Side-chain changes in a minibinder against a cytochrome c domain-containing protein

The site on this cytochrome c domain-containing protein poses a mixed chemical problem. Its helices and loops set tyrosines, prolines and other nonpolar side chains among charged and polar ones. Covering nonpolar surface is generally favorable, but a polar group that loses its water needs a new partner, and a binder has to balance the two.

The target sequence is: MRKHCFFTASWLTLMVVGHAMAEDRPFSSDTPQLEDGKRVYRQYCASCHGTQGEGMPNWEEQNALGELPAPPHGPEGHTWKHSDAMLYRIIAEGWRDSWNKTDRLTMPAYQEVLAPSEIRDVVNYLKTLWTQEQRRHQADESIENPFPIQTGIPPE

The starting design, a helical minibinder of 80 residues, is: MERLSDLPVLTPEAIEAFEAFAELLAEAGSEALRHEARDFYYSARNNAEISVEEWARRRADLQRRVMAVLREYRRRERAQ

Predicted complex (target, then binder):
């Protein structure tokens, strides 16, 4: 009376299912939404953040006023550490570091230039610049802090 | 005292991205602002007489005016 045949079948089934389910799909930037995000990035963001998200040289060095150059959005930067909500807010409202001695934004506010969908699309495009592990980290940060909900009715 | 010689060196990739943005300003109908932006972008690295503080002030003023032009451009584009 042998019980080992049952367990052997289970192991083989798990291995086959695991390999069949472990497909690596290439991350694609050719979906309609990612194409829109790439277009927005090239038109409005690349002049400061670089065509490849490489940022300005010496981006970690403050000037005498405490202003920083545009940071990179790639794996070497900090962008992938922020939730969807935080990235959306930075683009919409602009940014000024707390140690900045001026009252000026170093990242301008785009909420009157870019539509809400365009802000979401460019954030989703930035994710194409990250590693898979960085995308997972950022997705986890976004569980409690998703993109803001749209009303769908423009203000009067 | 800080000087413009502390500014980053312009790479070909940075120039390409800037020129693509300058074309957007022309499309928005502001040739004057495109010329100002180009003058600021290229002359800043060649003019050691401008302090970092003066450069930052000029950059902020230019950025404010650029954003105003883009805001109006997008408003008109939506009206079409």
């Amino acid at each position: 009376m042998r019980k080992h045949c049952f367990f052997t079948a289970s192991w083989l089934t798990l291995m086959v299912v695991g390999h069949a389910m472990a497909e690596d799909r290439p991350f694609s930037s050719d979906t309609p939404q990612l194409e829109d995000g790439k277009r927005v990035y090239r038109q409005y963001c690349a002049s400061c953040h670089g065509t490849q998200g490489e940022g300005m040289p010496n981006w970690e060095e403050q000037n005498a006023l405490g202003e920083l150059p545009a940071p990179p959005h790639g794996p070497e930067g900090h962008t992938w550490k922020h939730s969807d909500a935080m990235l959306y807010r930075i683009i919409a409202e602009g940014w000024r570091d707390s140690w900045n001695k001026t009252d000026r934004l170093t990242m301008p506010a785009y909420q009157e230039v870019l539509a809400p969908s365009e802000i979401r699309d460019v954030v989703n495009y930035l994710k194409t610049l990250w590693t898979q592990e960085q995308r997972r980290h950022q997705a986890d940060e976004s569980i409690e802090n998703p993109f803001p909900i749209q009303t769908g009715i423009p203000p009067e | 005292m800080e000087r413009l010689s502390d500014l980053p060196v312009l790479t070909p990739e940075a120039i390409e991205a800037f020129e693509a943005f300058a074309e957007l300003l022309a499309e928005a109908g502001s040739e004057a602002l495109r010329h100002e932006a180009r003058d600021f972008y290229y002359s800043a690295r060649n003019n050691a007489e401008i302090s970092v503080e003066e450069w930052a002030r000029r950059r902020a003023d230019l950025q404010r005016r650029v954003m105003a032009v883009l805001r109006e451009y997008r408003r008109r584009e939506r009206a079409q």

None of these binders has been made or tested, so every structure and binding effect here is a computed prediction. Each round applies changes to the current lead, the best design so far, which at first is the starting design. Changes are always in the binder, and target residues are marked as such.

Round 1. The changes are F21L+M67L. F21, in helix 1, rests against target S47, and M67, in helix 3, lies on target P108 and Y110. In the prediction, the variant looks like neither a better nor a worse binder than the current lead, which stays. Both leucines keep the old partners, suggesting that a medium-sized nonpolar side chain can serve at either position.

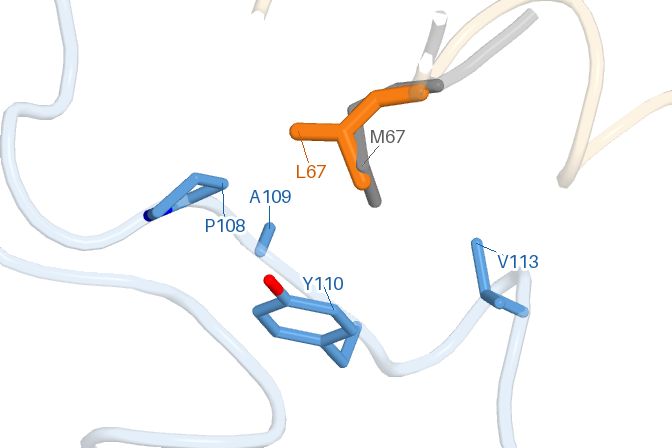
M67L beside target P108 and Y110, with the old side chain gray, the new one orange and target residues blue. Dashes in these pictures mark polar contacts in a single prediction; the description keeps to bonds found in a majority of the models.

Round 2. In P8Y+L70Y, P8 is a loop residue with no lasting target contact, while L70 in helix 3 sits against target Y44 and V113. With this pair included, the binder is expected to fall far short of the current lead. Y8 reaches target M56, and Y70 keeps the leucine's partners. Tyrosine may be too bulky or polar at 70, but the contacts alone do not explain the loss.

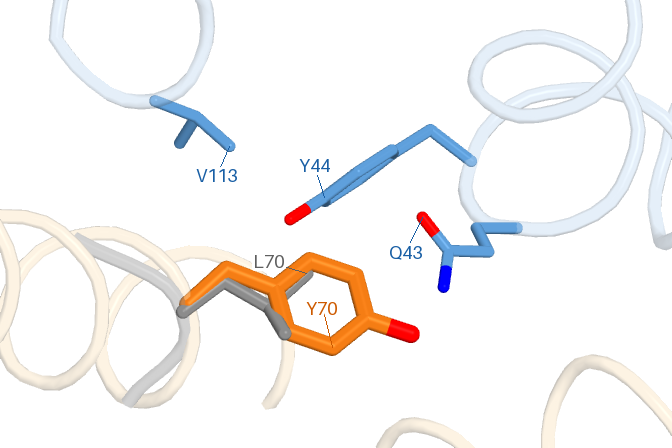
L70Y with target Q43, Y44 and V113.

Round 3. F21Y+R71Y alters the ring on target S47 and a helix 3 arginine that forms a salt bridge with target E112. When binding is modelled, the result is a large loss relative to the current lead. Both tyrosines touch the old partners, but the salt bridge is gone. Losing that charge pair is a likely cause, though the added hydroxyl at 21 could contribute.

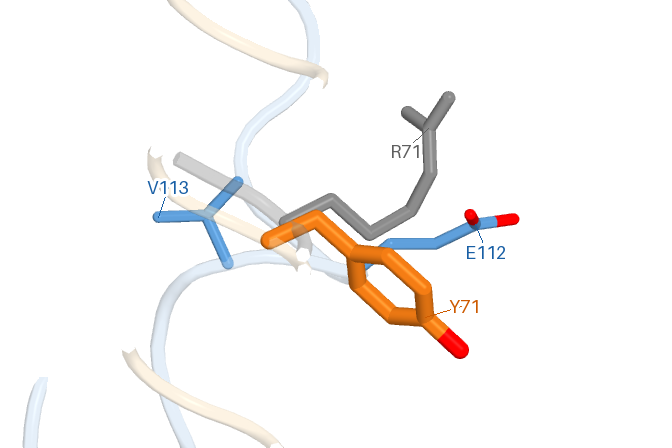
R71Y with target E112 and V113.

Round 4. A56R+L70T changes two helix 3 residues: A56, which only grazes target N63, L65, E67 and R104, and L70, on target Y44 and V113. The predicted call is sharply reduced binding compared with the current lead. No reliable bound arrangement emerges, so new contacts cannot be read. Small, polar threonine may cover the nonpolar patch poorly, or arginine may be hard to accommodate.

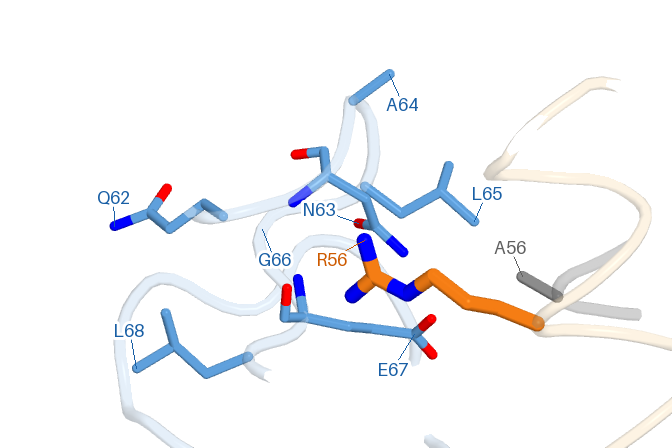
A56R, with the variant laid onto the earlier design's pose, near target N63, L65 and E67.

Round 5. In A17E+Q63V, A17 of helix 1 touches target A46, while Q63 of helix 3 lies on target P108 and hydrogen-bonds to the backbone of target L105. The pair is predicted to leave the binder far less able to bind than the current lead. E17 meets target R42 and T51 instead of A46, and V63 keeps only the P108 contact. Valine's side chain cannot hydrogen-bond and glutamate may not fit alanine's space, so either could be responsible.

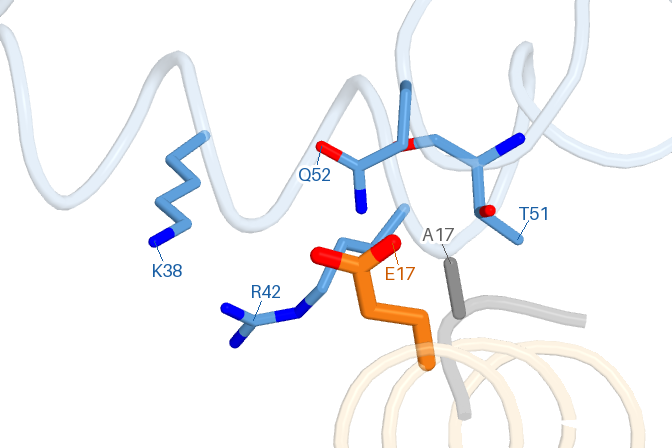
A17E, with the old binder laid onto the new pose, near target R42 and T51.

Round 6. V52N+M67V replaces a helix 3 valine touching target N63 and the methionine on target P108 and Y110. As modelled, this variant looks like a much worse binder than the current lead. The binder shifts on the target, N52 just brushes target A64, and V67 keeps P108 but loses Y110. Since leucine holds both contacts in round 1, valine may simply lack the reach.

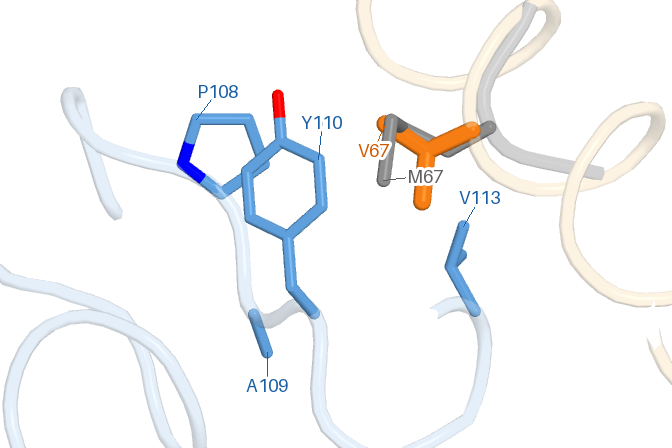
M67V with target P108, A109, Y110 and V113.

Round 7. A17G+R74I changes the alanine on target A46 and an arginine in helix 3. R74 lies against target V113, hydrogen-bonds to its backbone and to target Y44, and forms a salt bridge with target E118. As long as both changes are present, the binder is predicted to underperform the current lead badly. I74 retains only the nonpolar contact with V113, and G17 hardly meets the target. The lost polar network is a plausible cause, and glycine may also loosen helix 1.

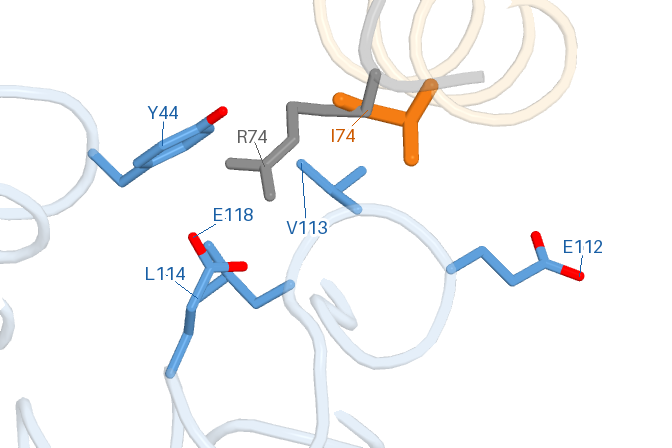
R74I with target Y44, V113 and E118.

Round 8. A17H+F21Q alters the helix 1 residues that sit on target A46 and S47. Computed binding to the target shows a large loss against the current lead. The variant has no trustworthy placement, so any explanation is tentative. Histidine may crowd position 17, and glutamine gives up nonpolar character at 21.

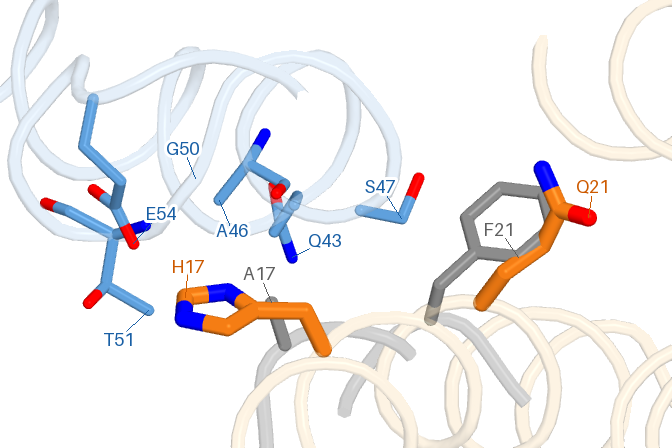
A17H+F21Q, with the variant laid onto the earlier design's pose, near target A46 and S47.

Round 9. F21L+R74L replaces the ring on target S47 and the arginine linking target Y44, V113 and E118. Here the prediction is much weaker binding than the current lead's. Again the complex is too uncertain to inspect. Because F21L is tolerated in round 1, suspicion falls on R74L, whose side chain can supply neither hydrogen bonds nor charge.

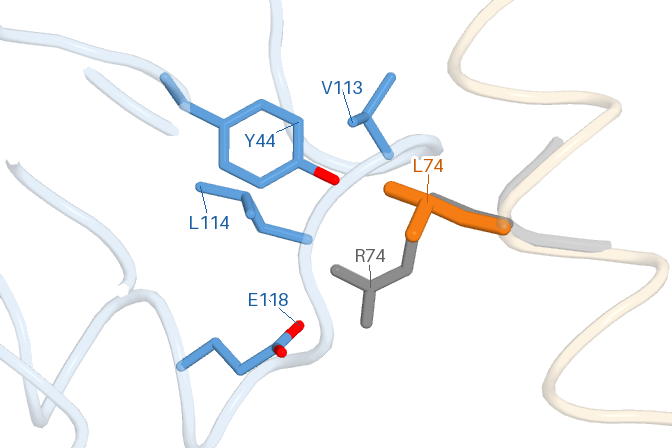
R74L, with the variant laid onto the earlier design's pose, near target Y44, V113 and E118.

Round 10. In A60G+L70A, A60 of helix 3 touches target R104, and L70 covers target Y44 and V113. These changes are expected to leave the binder much less able to bind than the current lead. G60 makes no stable contact, and A70 loses Y44. Binder F21 and M67 also lose touch with target S47 and P108, respectively. The smaller residues probably leave the interface underfilled, and glycine may weaken the helix.

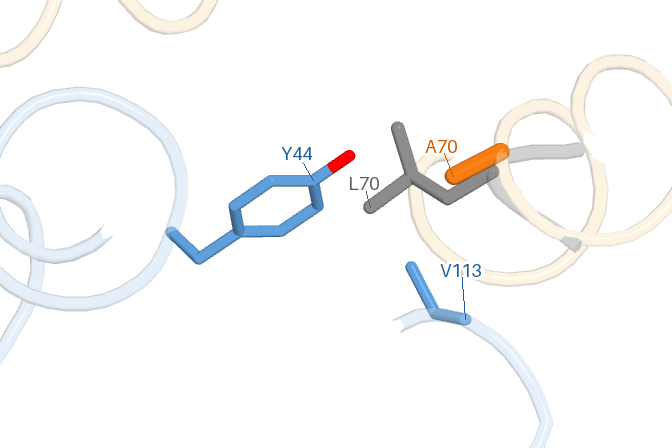
L70A with target Y44 and V113.

Round 11. F18L+R71Y changes a helix 1 residue that skims target S47 and the arginine paired with target E112. The modelled variant looks like a far poorer binder than the current lead. L18 has no persistent contact, and Y71 touches E112 without a salt bridge. R71Y now accompanies a large loss alongside two different changes, which points to the charge at 71 without isolating it.

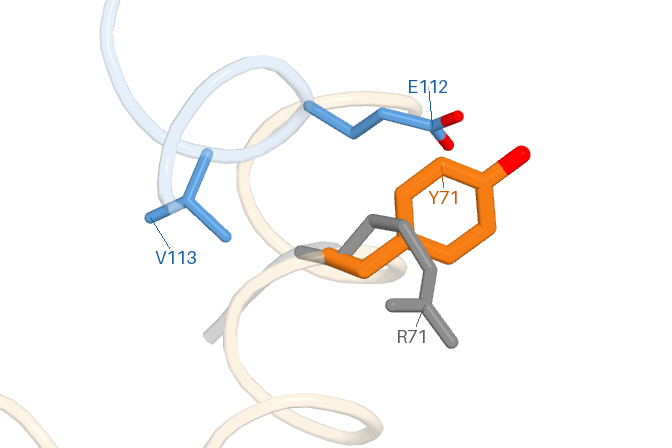
R71Y beside target E112 and V113.

Round 12. A60W+Q63N replaces the alanine on target R104 and the glutamine that meets target P108 and the L105 backbone. With these changes in place, the binder is predicted to underperform the current lead. W60 still lies on R104, but N63 has no regular partner. Asparagine is one carbon shorter than glutamine and may fall short of the target, while tryptophan's bulk finds no new partner.

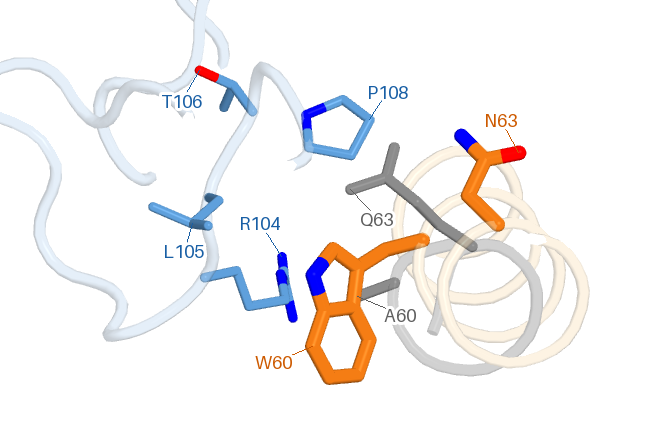
A60W+Q63N with target R104, L105, T106 and P108.

Round 13. In L24I+R74V, L24 of helix 1 rests on target Q43 and Y44, and R74 engages target Y44, V113 and E118. The computed result for binding is a large loss relative to the current lead. The binder moves, with I24 keeping its partners and V74 touching only V113. The missing polar bonds at 74 are again the likeliest reason, although isoleucine's different branching could matter.

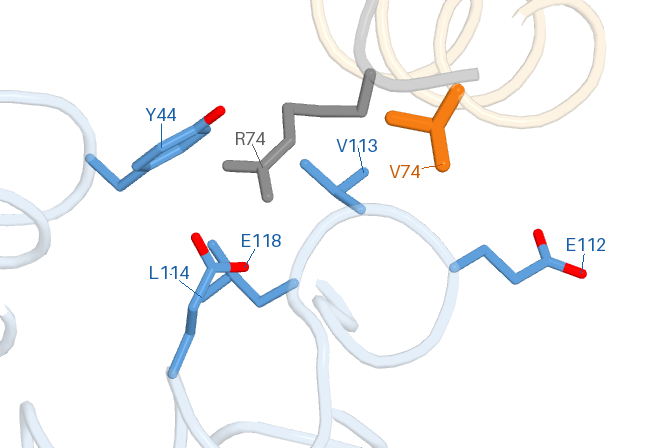
R74V with target Y44, V113 and E118.

Round 14. A56N+R59F changes A56, at the fringe of target N63, L65, E67 and R104, and its helix 3 neighbor R59, which grazes target T106. The predicted call is essentially no effect on binding, and the current lead stays. N56 brushes target N63, F59 has no lasting contact, and binder Q63 gains a hydrogen bond to target R104. Neither old side chain seems to contribute much in this design.

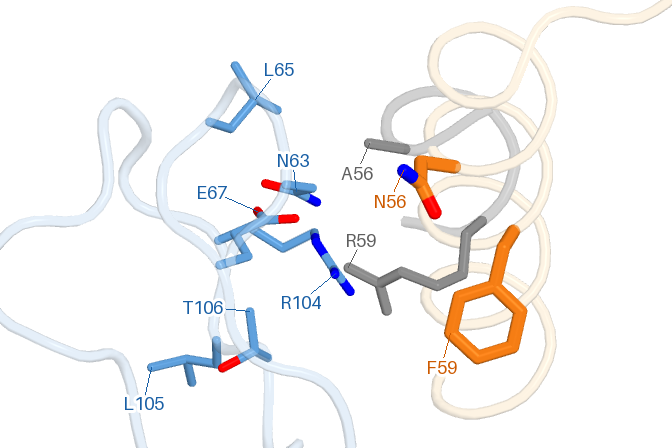
A56N+R59F with target N63, L65, R104 and T106.

Round 15. A20L+F21M changes adjacent helix 1 residues: A20 has no stable target contact, and F21 lies on target S47. The pair is predicted to leave the binder better able to bind, and this variant becomes the current lead. L20 lies against target R42, and M21 keeps S47. Binder E16 gains a salt bridge with target R42 and touches target T51, while binder A56 settles on target L65. Leucine may cover the nonpolar stem of the arginine while flexible methionine lets the helix adjust, but their contributions cannot be separated.

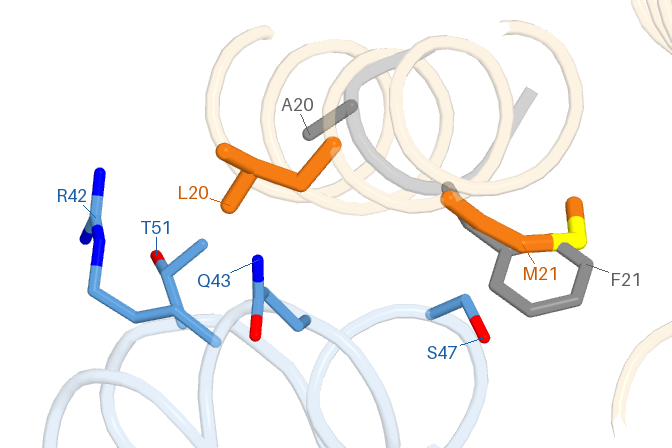
A20L+F21M with target R42, Q43, S47 and T51.

Round 16. E13N+E53A is made on the lead carrying A20L+F21M. E13 in helix 1 skims target T51 and E54, and E53 in helix 3 touches target A64. The variant looks no better or worse in predicted binding, so the current lead stays. Both new residues only graze the target. Binder R59 gains a hydrogen bond to the target S47 backbone as binder Q63 loses one to the target T106 backbone. Neither glutamate appears essential.

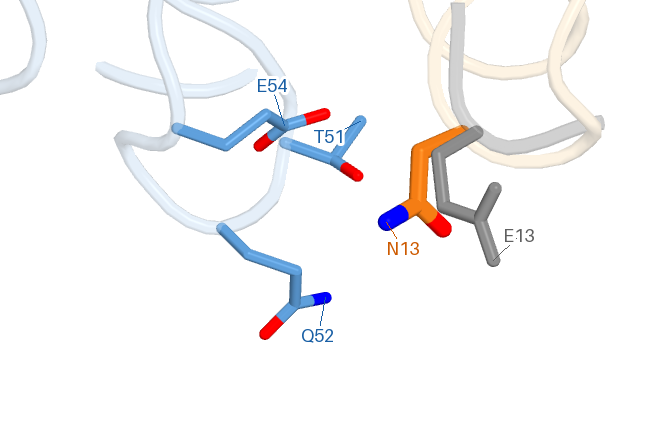
E13N with target T51, Q52 and E54.

Round 17. E13D+R59L changes the glutamate near target T51 and E54, along with R59, which now lightly touches target S47, C48 and M56. While it carries this pair, the binder is expected to trail the current lead. D13 puts its negative charge close to target E54, and L59 makes no sustained contact. Repulsion is a reasonable inference, since neutral asparagine at 13 is tolerated, but removing the arginine may also cost something.

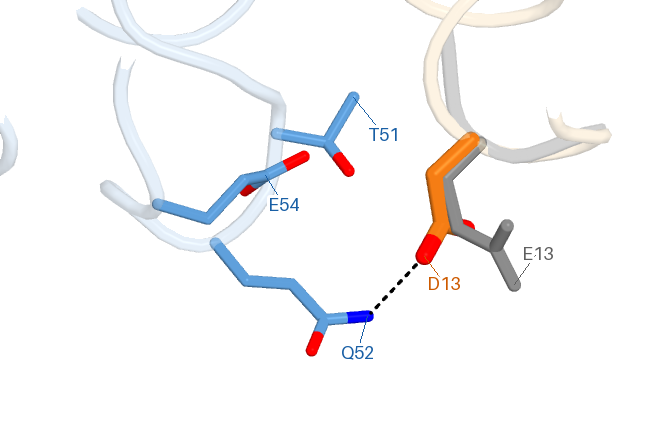
E13D, with the old binder laid onto the new pose, near target T51, Q52 and E54.

Round 18. In A37L+A56M, A37 of helix 2 has no regular target partner, and A56 touches target L65. When binding is computed, the result is a gain, and the variant becomes the current lead. L37 still has no partner, while binder M56 lies against target M56 and P69. Binder L7 gains target P57 and N58, and binder R59 hydrogen-bonds to the target S47 backbone. Meanwhile binder A60 leaves target R104, and binder Q63 loses hydrogen bonds to target R104 and T106. The new nonpolar contacts plausibly outweigh these losses, though L37 could help indirectly.

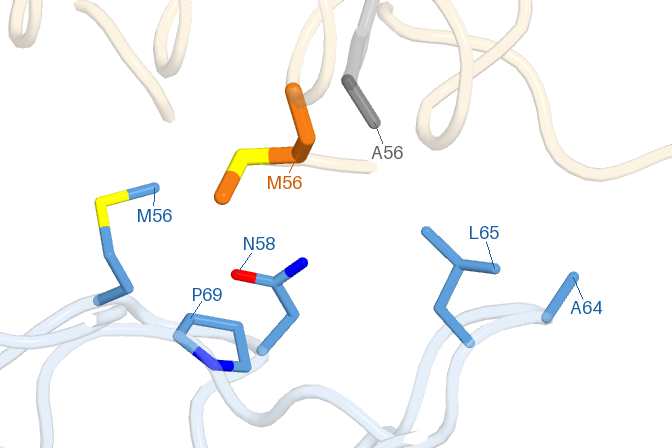
Binder change A56M with target M56, L65 and P69.

Round 19. L20E+R74M is made on the lead that now also carries A37L+A56M. L20 rests on target R42, and R74 still links target Y44, V113 and E118. The predicted call is greatly reduced binding, so the current lead stays. E20 forms a salt bridge with R42, but binder E16 loses its own, and M74 keeps only nonpolar contact with V113. The new charge pair probably just replaces the old one, leaving nothing to offset the polar bonds lost at 74.

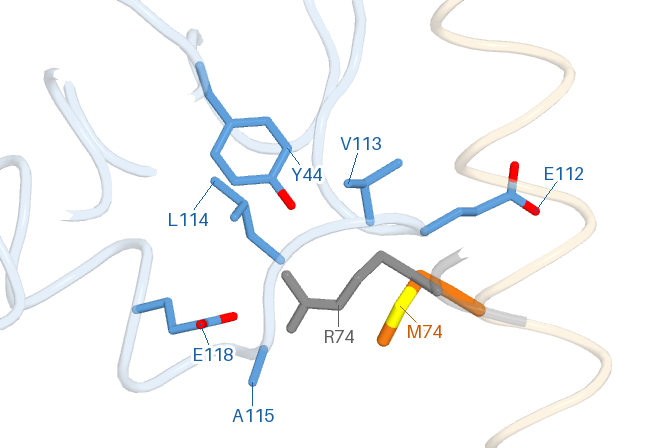
R74M with target Y44, V113 and E118.

The best design overall is the lead from round 18, which carries A20L+F21M+A37L+A56M. It is predicted to bind far better than the starting design, and its interface is modelled with confidence.

Its sequence is: MERLSDLPVLTPEAIEAFELMAELLAEAGSEALRHELRDFYYSARNNAEISVEEWMRRRADLQRRVMAVLREYRRRERAQ

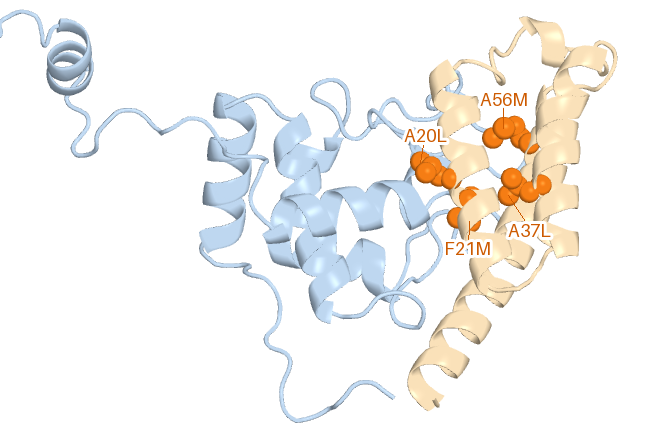
The whole final complex, with the target pale blue, the binder pale orange and side chains that differ from the start as orange spheres.

The predictions favor a binder that anchors helix 3 with both charge and nonpolar contact. They favor arginine at 74, bonding to target Y44, E118 and the V113 backbone, and arginine at 71, paired with target E112. Beside these, they favor leucine at 70, on target Y44 and V113, and methionine or leucine at 67, long enough to span target P108 and Y110. Methionine at 56 extends the contact to target M56 and P69. On helix 1, the favored pattern is a small alanine at 17 against target A46, nonpolar side chains at 20, 21 and 24 along target R42, S47, Q43 and Y44, and glutamate at 16 paired with R42.

The predictions argue against nonpolar replacements at 74, tyrosine at 71, small or aromatic residues at 70, valine at 67, polar residues at 21, replacing the alanines at 17 and 60, shortening Q63, and placing aspartate at 13 near target E54. Every round changes two residues, so these preferences are inferences, strongest where a pattern recurs, as it does at 70, 71 and 74.